# Side-chain substitutions in a nanobody directed at a Sphingobacteriaceae helix-turn-helix protein

A surface that mixes aromatic rings with charges of both signs poses a double problem for a binder, which must cover the rings while replacing the water it strips from nearby polar groups. The site studied here, on a helix-turn-helix protein from Sphingobacteriaceae, was of this kind, with tyrosines set among lysines and glutamates. All structures and binding effects described below were computed, and none was measured in the laboratory.

Target sequence: MTNATGLKIKAIAANIRNKREKKNYTQEYLAYKLSISQNAYSKIELGYTKITLERLFQIAEILEVDAVSLINSD

Starting nanobody sequence: QVQLQESGGGLVQAGGSLRLSCAASGRTSSIADMGWFRQAPGTEREFVAAISVISGSTYYADSVKGRFTISIDKAKNTVYLQMNSLKPEDTAVYYCAAERWERIASLTRYWGQGTQVTVSS

Predicted complex (target, then binder):
């Protein structure tokens, strides 16, 4: 996906990965907390799958960050 | 409410070992998992290890795998962190955490007061 929306989805996925890494969580742990497979979680961080608002808020809660910070780079 | 009390912190030389304990009291019957986080000055609190109360599955940060072991004594509602081969980089305040199911099917994370671990070179 190369349009402006697709670029935003990949940026959000990258923000999720960065926040997870800064807090030292593993993908395996995030997958556990979300009740999905590690493979499914990895696809979220690669931007290969579209993410619902519900999923975004769940991820923010687990990472203990404001969901807005996942949408924005700062 | 859930109260968490940590113990076992202290000063140790590099290569040494410490065992942290965290006893949970209060409304403990619906605790889903327990774990350990740590925070060094000037850094964000970071994940160390967690254990699922139901399944016994364990999860570790990459930086501690092979050196730290988390375990639980369900009868005492107590989680342990055995820390071996300690490095100066492990110096931090270590916090116990528990996640509990609340009345309206939401999770709440509870924190202990923290215990200082200092690893000297």
């Amino acid at each position: 996906m190369t349009n402006a929306t697709g670029l935003k989805i990949k940026a959000i996925a990258a923000n999720i990965r960065n926040k997870r890494e800064k807090k030292n969580y593993t993908q395996e742990y995030l997958a556990y907390k979300l009740s999905i497979s590690q493979n499914a979680y990895s696809k979220i961080e690669l931007g290969y799958t579209k993410i619902t608002l519900e999923r975004l808020f769940q991820i923010a809660e687990i990472l203990e960050v404001d969901a807005v910070s996942l949408i924005n780079s700062d | 409410q859930v109260q968490l009390q940590e113990s076992g912190g202290g000063l140790v030389q590099a290569g040494g070992s410490l065992r942290l304990s965290c006893a949970a009291s209060g409304r403990t019957s619906s605790i889903a998992d327990m774990g350990w986080f740590r925070q060094a000055p000037g850094t964000e609190r970071e994940f160390v290890a967690a254990i699922s109360v139901i399944s016994g599955s364990t999860y570790y940060a990459d930086s501690v795998k092979g050196r730290f072991t988390i375990s639980i004594d369900k009868a005492k509602n107590t989680v342990y962190l055995q820390m071996n081969s300690l490095k100066p980089e492990d110096t931090a305040v270590y916090y116990c955490a528990a996640e509990r199911w609340e009345r309206i099917a939401s999770l709440t994370r509870y924190w202990g007061q923290g215990t200082q671990v200092t690893v000297s070179s």

Residues are numbered sequentially along each chain, without an antibody numbering scheme. In the starting model, the nanobody's framework residues Phe37 and Phe47 lay against target Tyr25, with Phe47 also covering Tyr29. Its three hypervariable loops, CDR1 to CDR3, reached target residues including Tyr32, Lys33 and Glu64. Each design was compared with the parent sequence, meaning the best one obtained up to that point. All substitutions were in the binder.

## Arg109 to Leu

Replacing Arg109 with Leu in CDR3 gave a large predicted loss in affinity. The arginine had hydrogen-bonded to target Tyr25 and formed a salt bridge with Glu64. Leucine can do neither, which probably explains why the variant could not be placed reliably on the target. It was discarded.

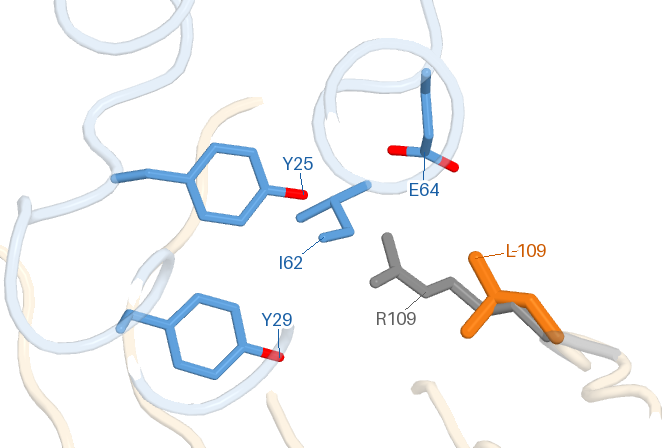
Arg109 (gray) to Leu (orange), overlaid on the parent's pose, with target Tyr25, Tyr29, Ile62 and Glu64 in blue. Here and below, any dashes link polar atoms that lie close in one sampled model; the text counts only contacts that most of the models share.

## Tyr59 to Lys and Glu99 to Leu

With Tyr59 to Lys in CDR2 and Glu99 to Leu in CDR3, the binder was expected to fall far short of the parent sequence. Tyr59 had rested against target Glu28, Tyr29 and Tyr32, while Glu99 had paired with Lys33. A broad ring and a complementary charge were removed together, so neither could be blamed alone. No dependable binding geometry emerged, and the pair was dropped.

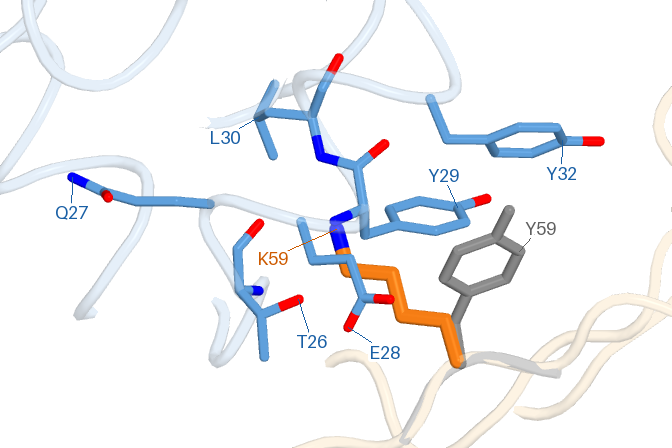
Tyr59 to Lys, overlaid on the parent's pose near target Glu28, Tyr29 and Tyr32.

## Asp33 to Asn and Leu107 to Val

Applied together, Asp33 to Asn in CDR1 and Leu107 to Val in CDR3 were predicted to be highly detrimental. Asp33 had made a hydrogen bond to target Tyr32 and a salt bridge with Lys33, whereas Leu107 only grazed Glu61. Asparagine keeps the shape of aspartate without its charge, a plausible cost, although the shorter valine may also have contributed. The variant's placement was uncertain, and neither change was kept.

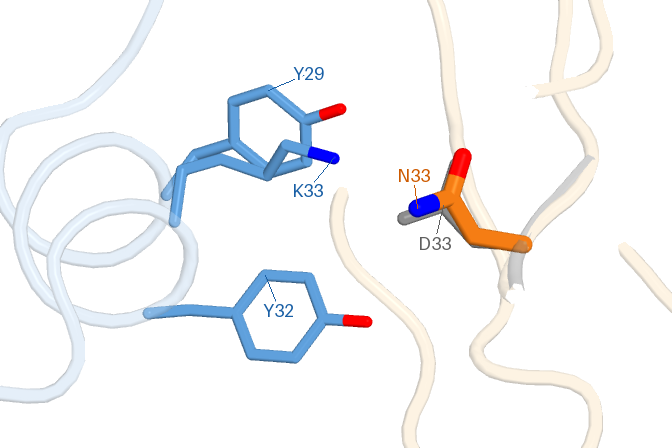
Asp33 to Asn, overlaid on the parent's pose beside target Tyr29, Tyr32 and Lys33.

## Ser52 to Ile

Substituting Ile for Ser52 in CDR2 weakened the modelled interaction. The small serine had fitted against target Tyr32, where a branched hydrocarbon may have been too bulky. No trustworthy structure was available to confirm this, and serine was retained.

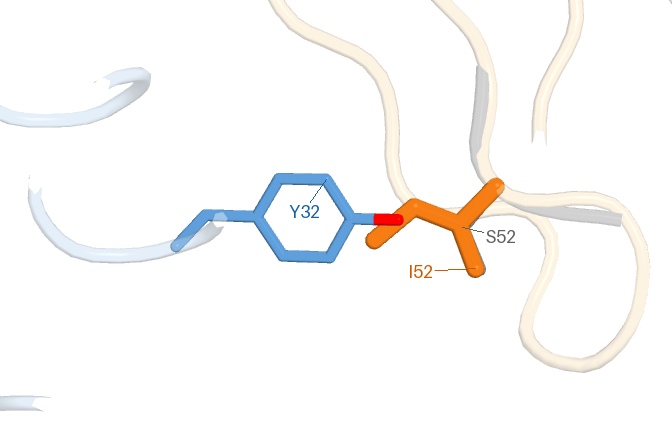
Ser52 to Ile, overlaid on the parent's pose next to target Tyr32.

## Asp33 to Tyr

The binder carrying Asp33 to Tyr was predicted to underperform the parent sequence by a wide margin. Tyrosine can form hydrogen bonds, but it offers no charge to target Lys33 and needs much more room beside Tyr32. Either difference could explain the lack of a well-defined complex. Asp33 stayed.

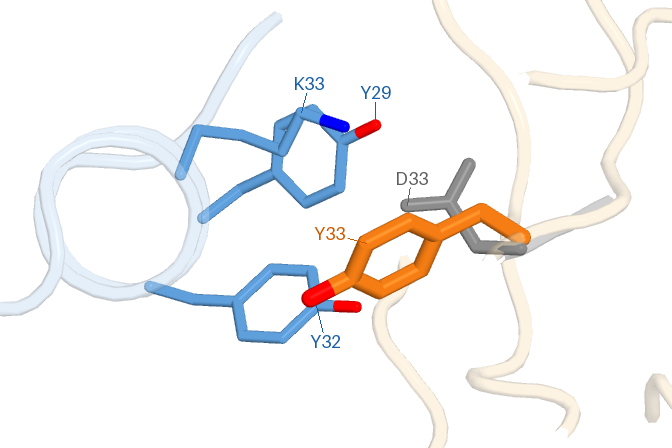
Asp33 to Tyr, overlaid on the parent's pose with target Tyr29, Tyr32 and Lys33.

## Asp33 to Ser and Ser52 to Ile

Combining Asp33 to Ser with Ser52 to Ile made little difference to computed binding. The nanobody, however, adopted a different pose. Ser33 held no persistent contact, and Ile52 lay against target Lys10, away from Tyr32. The similar outcome therefore reflected another interface and did not show that the original one tolerated these changes. The parent sequence stood.

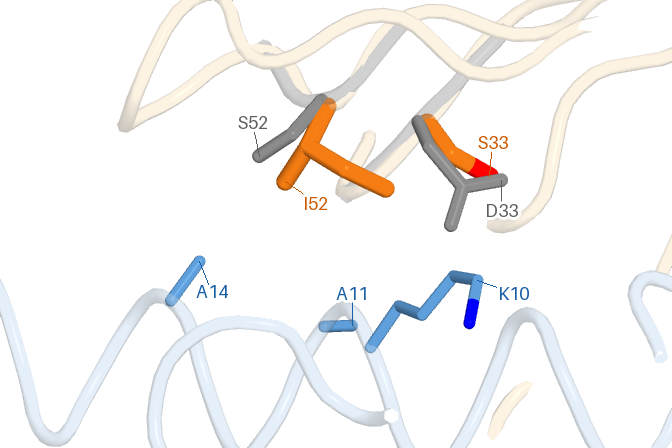
Asp33 to Ser and Ser52 to Ile near target Lys10, Ala11 and Ala14, with the parent overlaid on the new pose.

## Ser29 to Phe and Ser106 to Asn

The variant with Ser29 to Phe in CDR1 and Ser106 to Asn in CDR3 showed a predicted gain in affinity. Neither position engaged the target consistently before or after, so the contacts did not explain the gain. An effect on loop conformation was possible, but could not be assigned to either substitution. Both were carried into the new parent sequence.

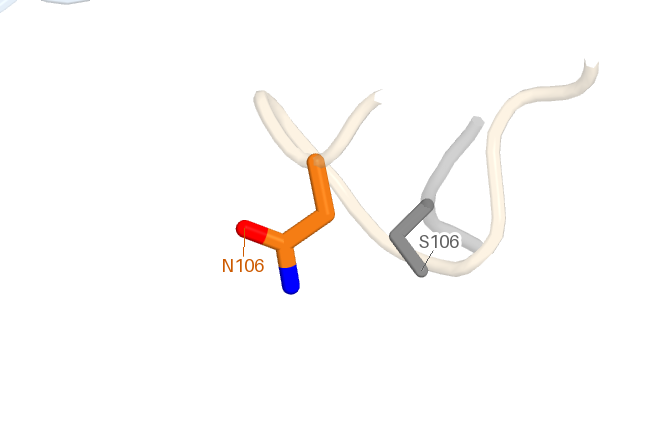
Ser106 to Asn, with no target residue near enough to be drawn.

## Ile54 to Ser and Ser55 to Gly

With Ile54 to Ser and Ser55 to Gly in CDR2, the binder was expected to track the parent sequence closely. Both positions remained free of lasting target contacts. Elsewhere, binder Leu107 settled against target Glu61 while Asp33 lost its close packing with Tyr32, changes that may have balanced. The pair was not adopted.

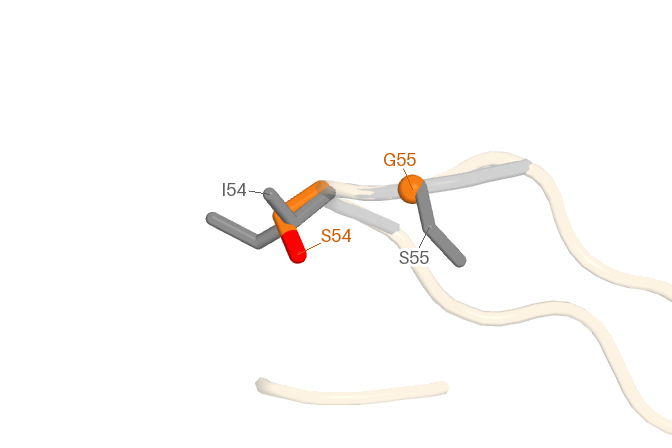
Ile54 to Ser and Ser55 to Gly, with no target residue within drawing range.

## Ser55 to Gly

Applied alone, Ser55 to Gly was predicted to be detrimental to binding. Neither residue made a stable target contact, so any cost was presumably indirect, perhaps the extra flexibility that glycine gives a loop. By comparison with the preceding design, Ile54 to Ser appeared to have offset this penalty. Ser55 was kept.

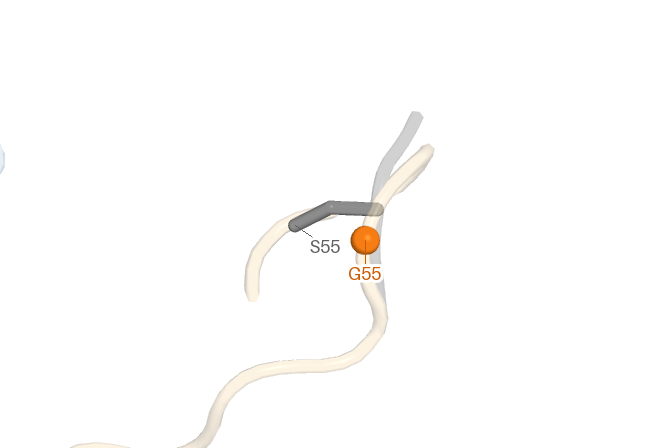
Ser55 to Gly, with no target residue close enough to appear.

## Ala32 to Tyr

Changing Ala32 to Tyr in CDR1 left the modelled interaction about as strong as before. The alanine had only brushed the target's Tyr32, whereas the new tyrosine hydrogen-bonded to target Lys33. Binder Arg109 also came close to that lysine, and repulsion between the positive charges may have cancelled the benefit. The substitution was set aside.

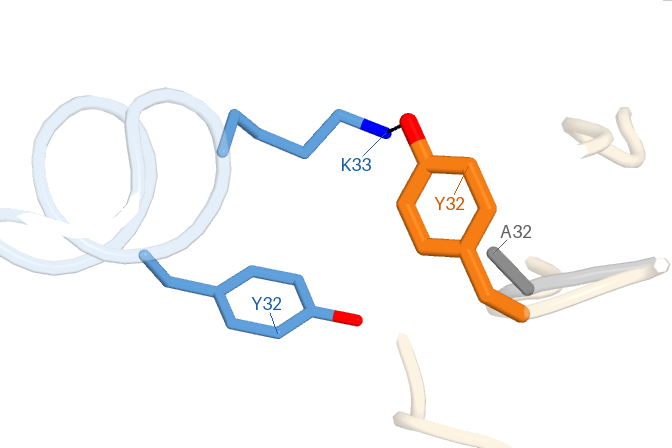
Binder Ala32 to Tyr beside target Tyr32 and Lys33.

## Arg109 to Gln

The binder with Arg109 to Gln was predicted to bind far more weakly than the parent sequence. Here the arginine had lain along target Glu64 and formed a salt bridge with it. Glutamine is polar but shorter and neutral, and like leucine it gave no convincing complex. Polarity alone thus seemed insufficient, and Arg109 remained.

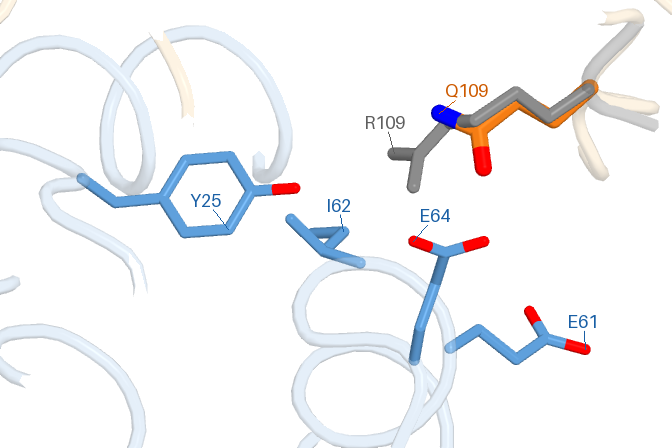
Arg109 to Gln, overlaid on the parent's pose among target Tyr25, Glu61, Ile62 and Glu64.

## Ile31 to Thr

Ile31 to Thr in CDR1 amounted to a large gain in computed binding. Neither side chain held a contact with the target, yet new interactions appeared elsewhere. Framework Arg45 formed a salt bridge with target Glu64, binder Ser52 hydrogen-bonded to target Tyr32, and CDR3 Trp101 hydrogen-bonded to the backbone of target Lys33. Threonine keeps the branching of isoleucine but is smaller and polar, and it may have let the loops seat more closely. This design became the parent sequence.

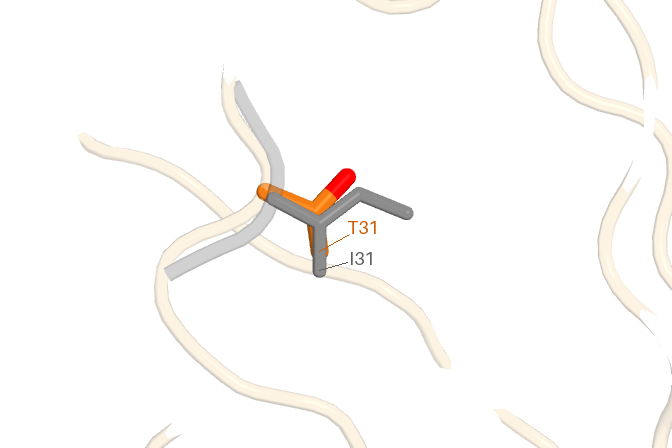
Ile31 to Thr, with no target residue near enough to be shown.

## Thr58 to Lys

The Thr58 to Lys variant showed essentially no change in predicted affinity. This CDR2 position had no regular partner on the target with either side chain, so the added charge apparently went unused. It was not carried forward.

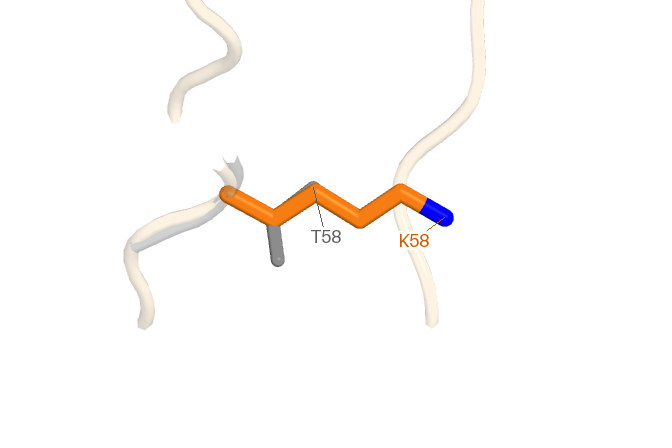
Thr58 to Lys, with no target residue within drawing range.

## Glu99 to Arg and Ile104 to Pro

With Glu99 to Arg and Ile104 to Pro, both in CDR3, the binder was expected to fall well below the parent sequence. Arginine put a positive charge where glutamate had paired with target Lys33. Ile104 had no sustained contact, but proline could have distorted the loop, so the two effects were inseparable. The binding geometry was unresolved, and both were discarded.

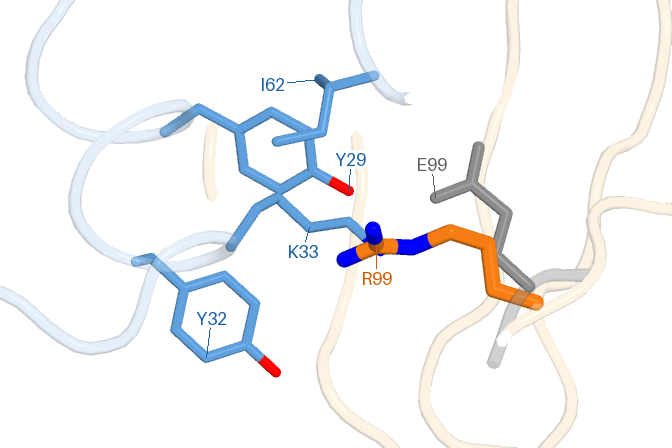
Glu99 to Arg, overlaid on the parent's pose near target Tyr29, Tyr32, Lys33 and Ile62.

## Leu107 to Val and Arg109 to Val

Together, Leu107 to Val and Arg109 to Val were predicted to be severely detrimental. In this parent, Leu107 lay against target Glu61 and Ile62 and made a backbone hydrogen bond with Glu61. Arg109 hydrogen-bonded to the backbones of both while pairing with Glu64. Valine lacks the reach of either residue and the charge of arginine, and no reliable complex resulted. The loss agreed with the earlier Arg109 variants but left the role of Leu107 open. Neither change was kept.

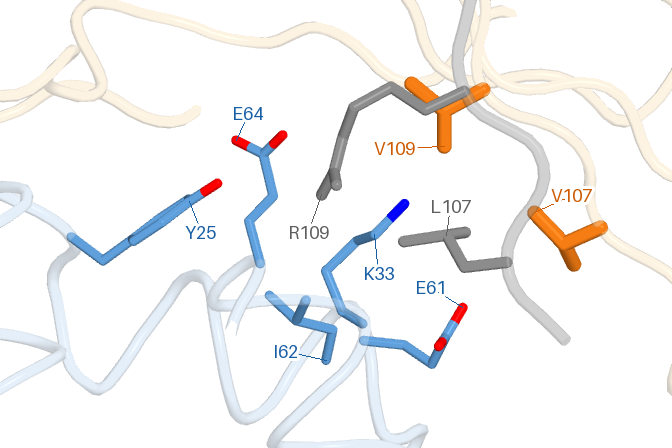
Leu107 to Val and Arg109 to Val, overlaid on the parent's pose with target Glu61, Ile62 and Glu64.

## Glu102 to Thr

Glu102 to Thr in CDR3 left the modelled binding strength essentially unchanged. Neither residue engaged the target steadily. Binder Glu99 gained a hydrogen bond to target Tyr29, but this brought no evident advantage, and the parent sequence was retained.

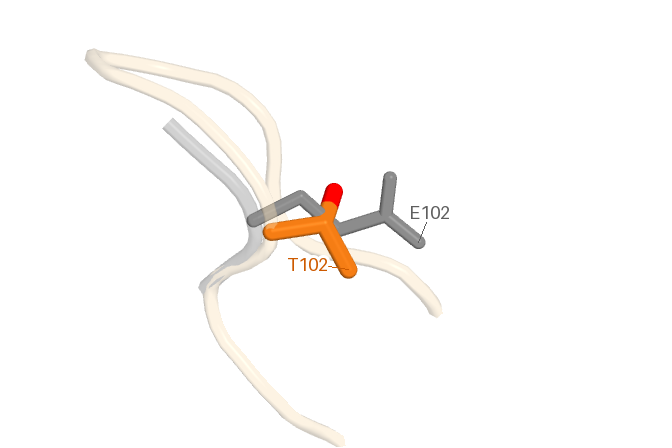
Glu102 to Thr, with no target residue close enough to be drawn.

## Ala50 to Asn

The binder with Ala50 to Asn in CDR2 was predicted to underperform the parent sequence markedly. The alanine methyl group had sat against target Tyr29. A larger, polar amide probably crowded that ring or was buried without partners, although the complex was too uncertain to tell. Ala50 was kept.

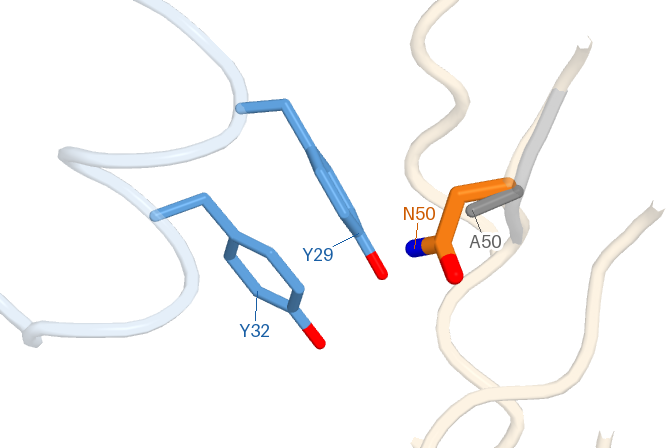
Ala50 to Asn, overlaid on the parent's pose beside target Tyr29 and Tyr32.

## Tyr59 to Ala and Ala105 to Leu

Tyr59 to Ala with Ala105 to Leu in CDR3 amounted to a large loss in computed binding. The first removed the ring covering target Glu28, Tyr29 and Tyr32. The second added bulk where alanine had lightly met target Glu54 and Gln58. Either could have left the nanobody without a well-defined position, and both were dropped.

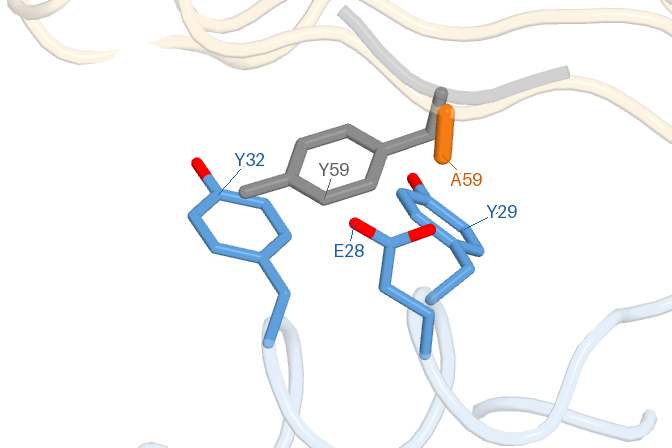
Tyr59 to Ala, overlaid on the parent's pose with target Glu28, Tyr29 and Tyr32.

## Asp33 to Ser and Ala105 to Ile

The variant with Asp33 to Ser and Ala105 to Ile showed a large predicted loss in affinity. Serine gave up the charge facing target Lys33 and was probably too short to reproduce the contacts with Tyr32. Isoleucine may have crowded target Glu54 and Gln58. Unlike the earlier Ser33 design, this one found no credible pose, and the two substitutions could not be separated. It was not adopted.

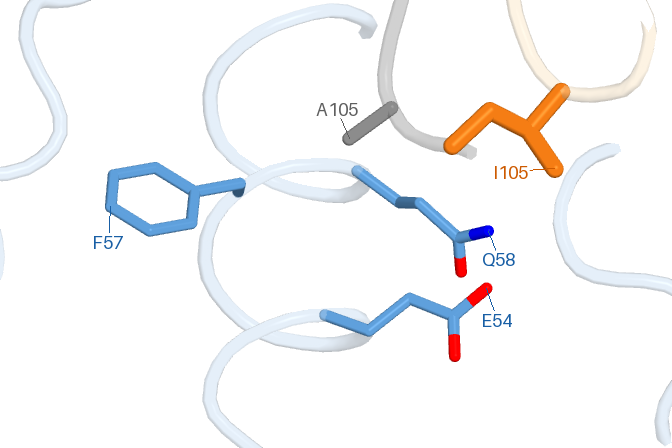
Ala105 to Ile, overlaid on the parent's pose near target Glu54, Phe57 and Gln58.

## The resulting nanobody

The best design overall combined Ser29 to Phe, Ile31 to Thr and Ser106 to Asn. It was predicted to bind far better than the starting nanobody, through a confidently modelled interface.

Final sequence: QVQLQESGGGLVQAGGSLRLSCAASGRTFSTADMGWFRQAPGTEREFVAAISVISGSTYYADSVKGRFTISIDKAKNTVYLQMNSLKPEDTAVYYCAAERWERIANLTRYWGQGTQVTVSS

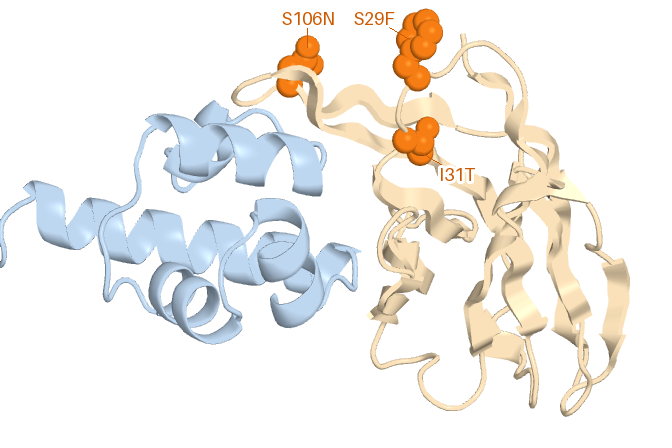
The final complex, with the target in pale blue, the binder in pale orange and the side chains that differ from the start as orange spheres.

## What the predictions favored at this site

The predictions favored complementary charges around a closely fitted aromatic patch. The best-supported requirements were Arg109, a long cation facing target Glu64, and Asp33, a compact anion facing target Tyr32 and Lys33. Small side chains at binder positions 50 and 52 suited target Tyr29 and Tyr32. The ring of Tyr59 and the charge of Glu99 also appeared valuable, although each was changed only alongside another residue.

Binder Trp101 and Leu107 covered target Glu61 and Ile62. From the framework, Phe37 and Phe47 met target Tyr25, Glu44 paired with Lys22 and Lys23, Arg45 paired with Glu64, and Ser63 hydrogen-bonded to Asn24. These framework positions and Trp101 were never varied.

In this binding mode, the models argued against removing the paired charges, enlarging positions 50 or 52, introducing Gly55 alone and, less certainly, adding bulk at position 105. They favored preserving the contacting residues and adjusting nearby loop positions, most clearly with the small, polar Thr31.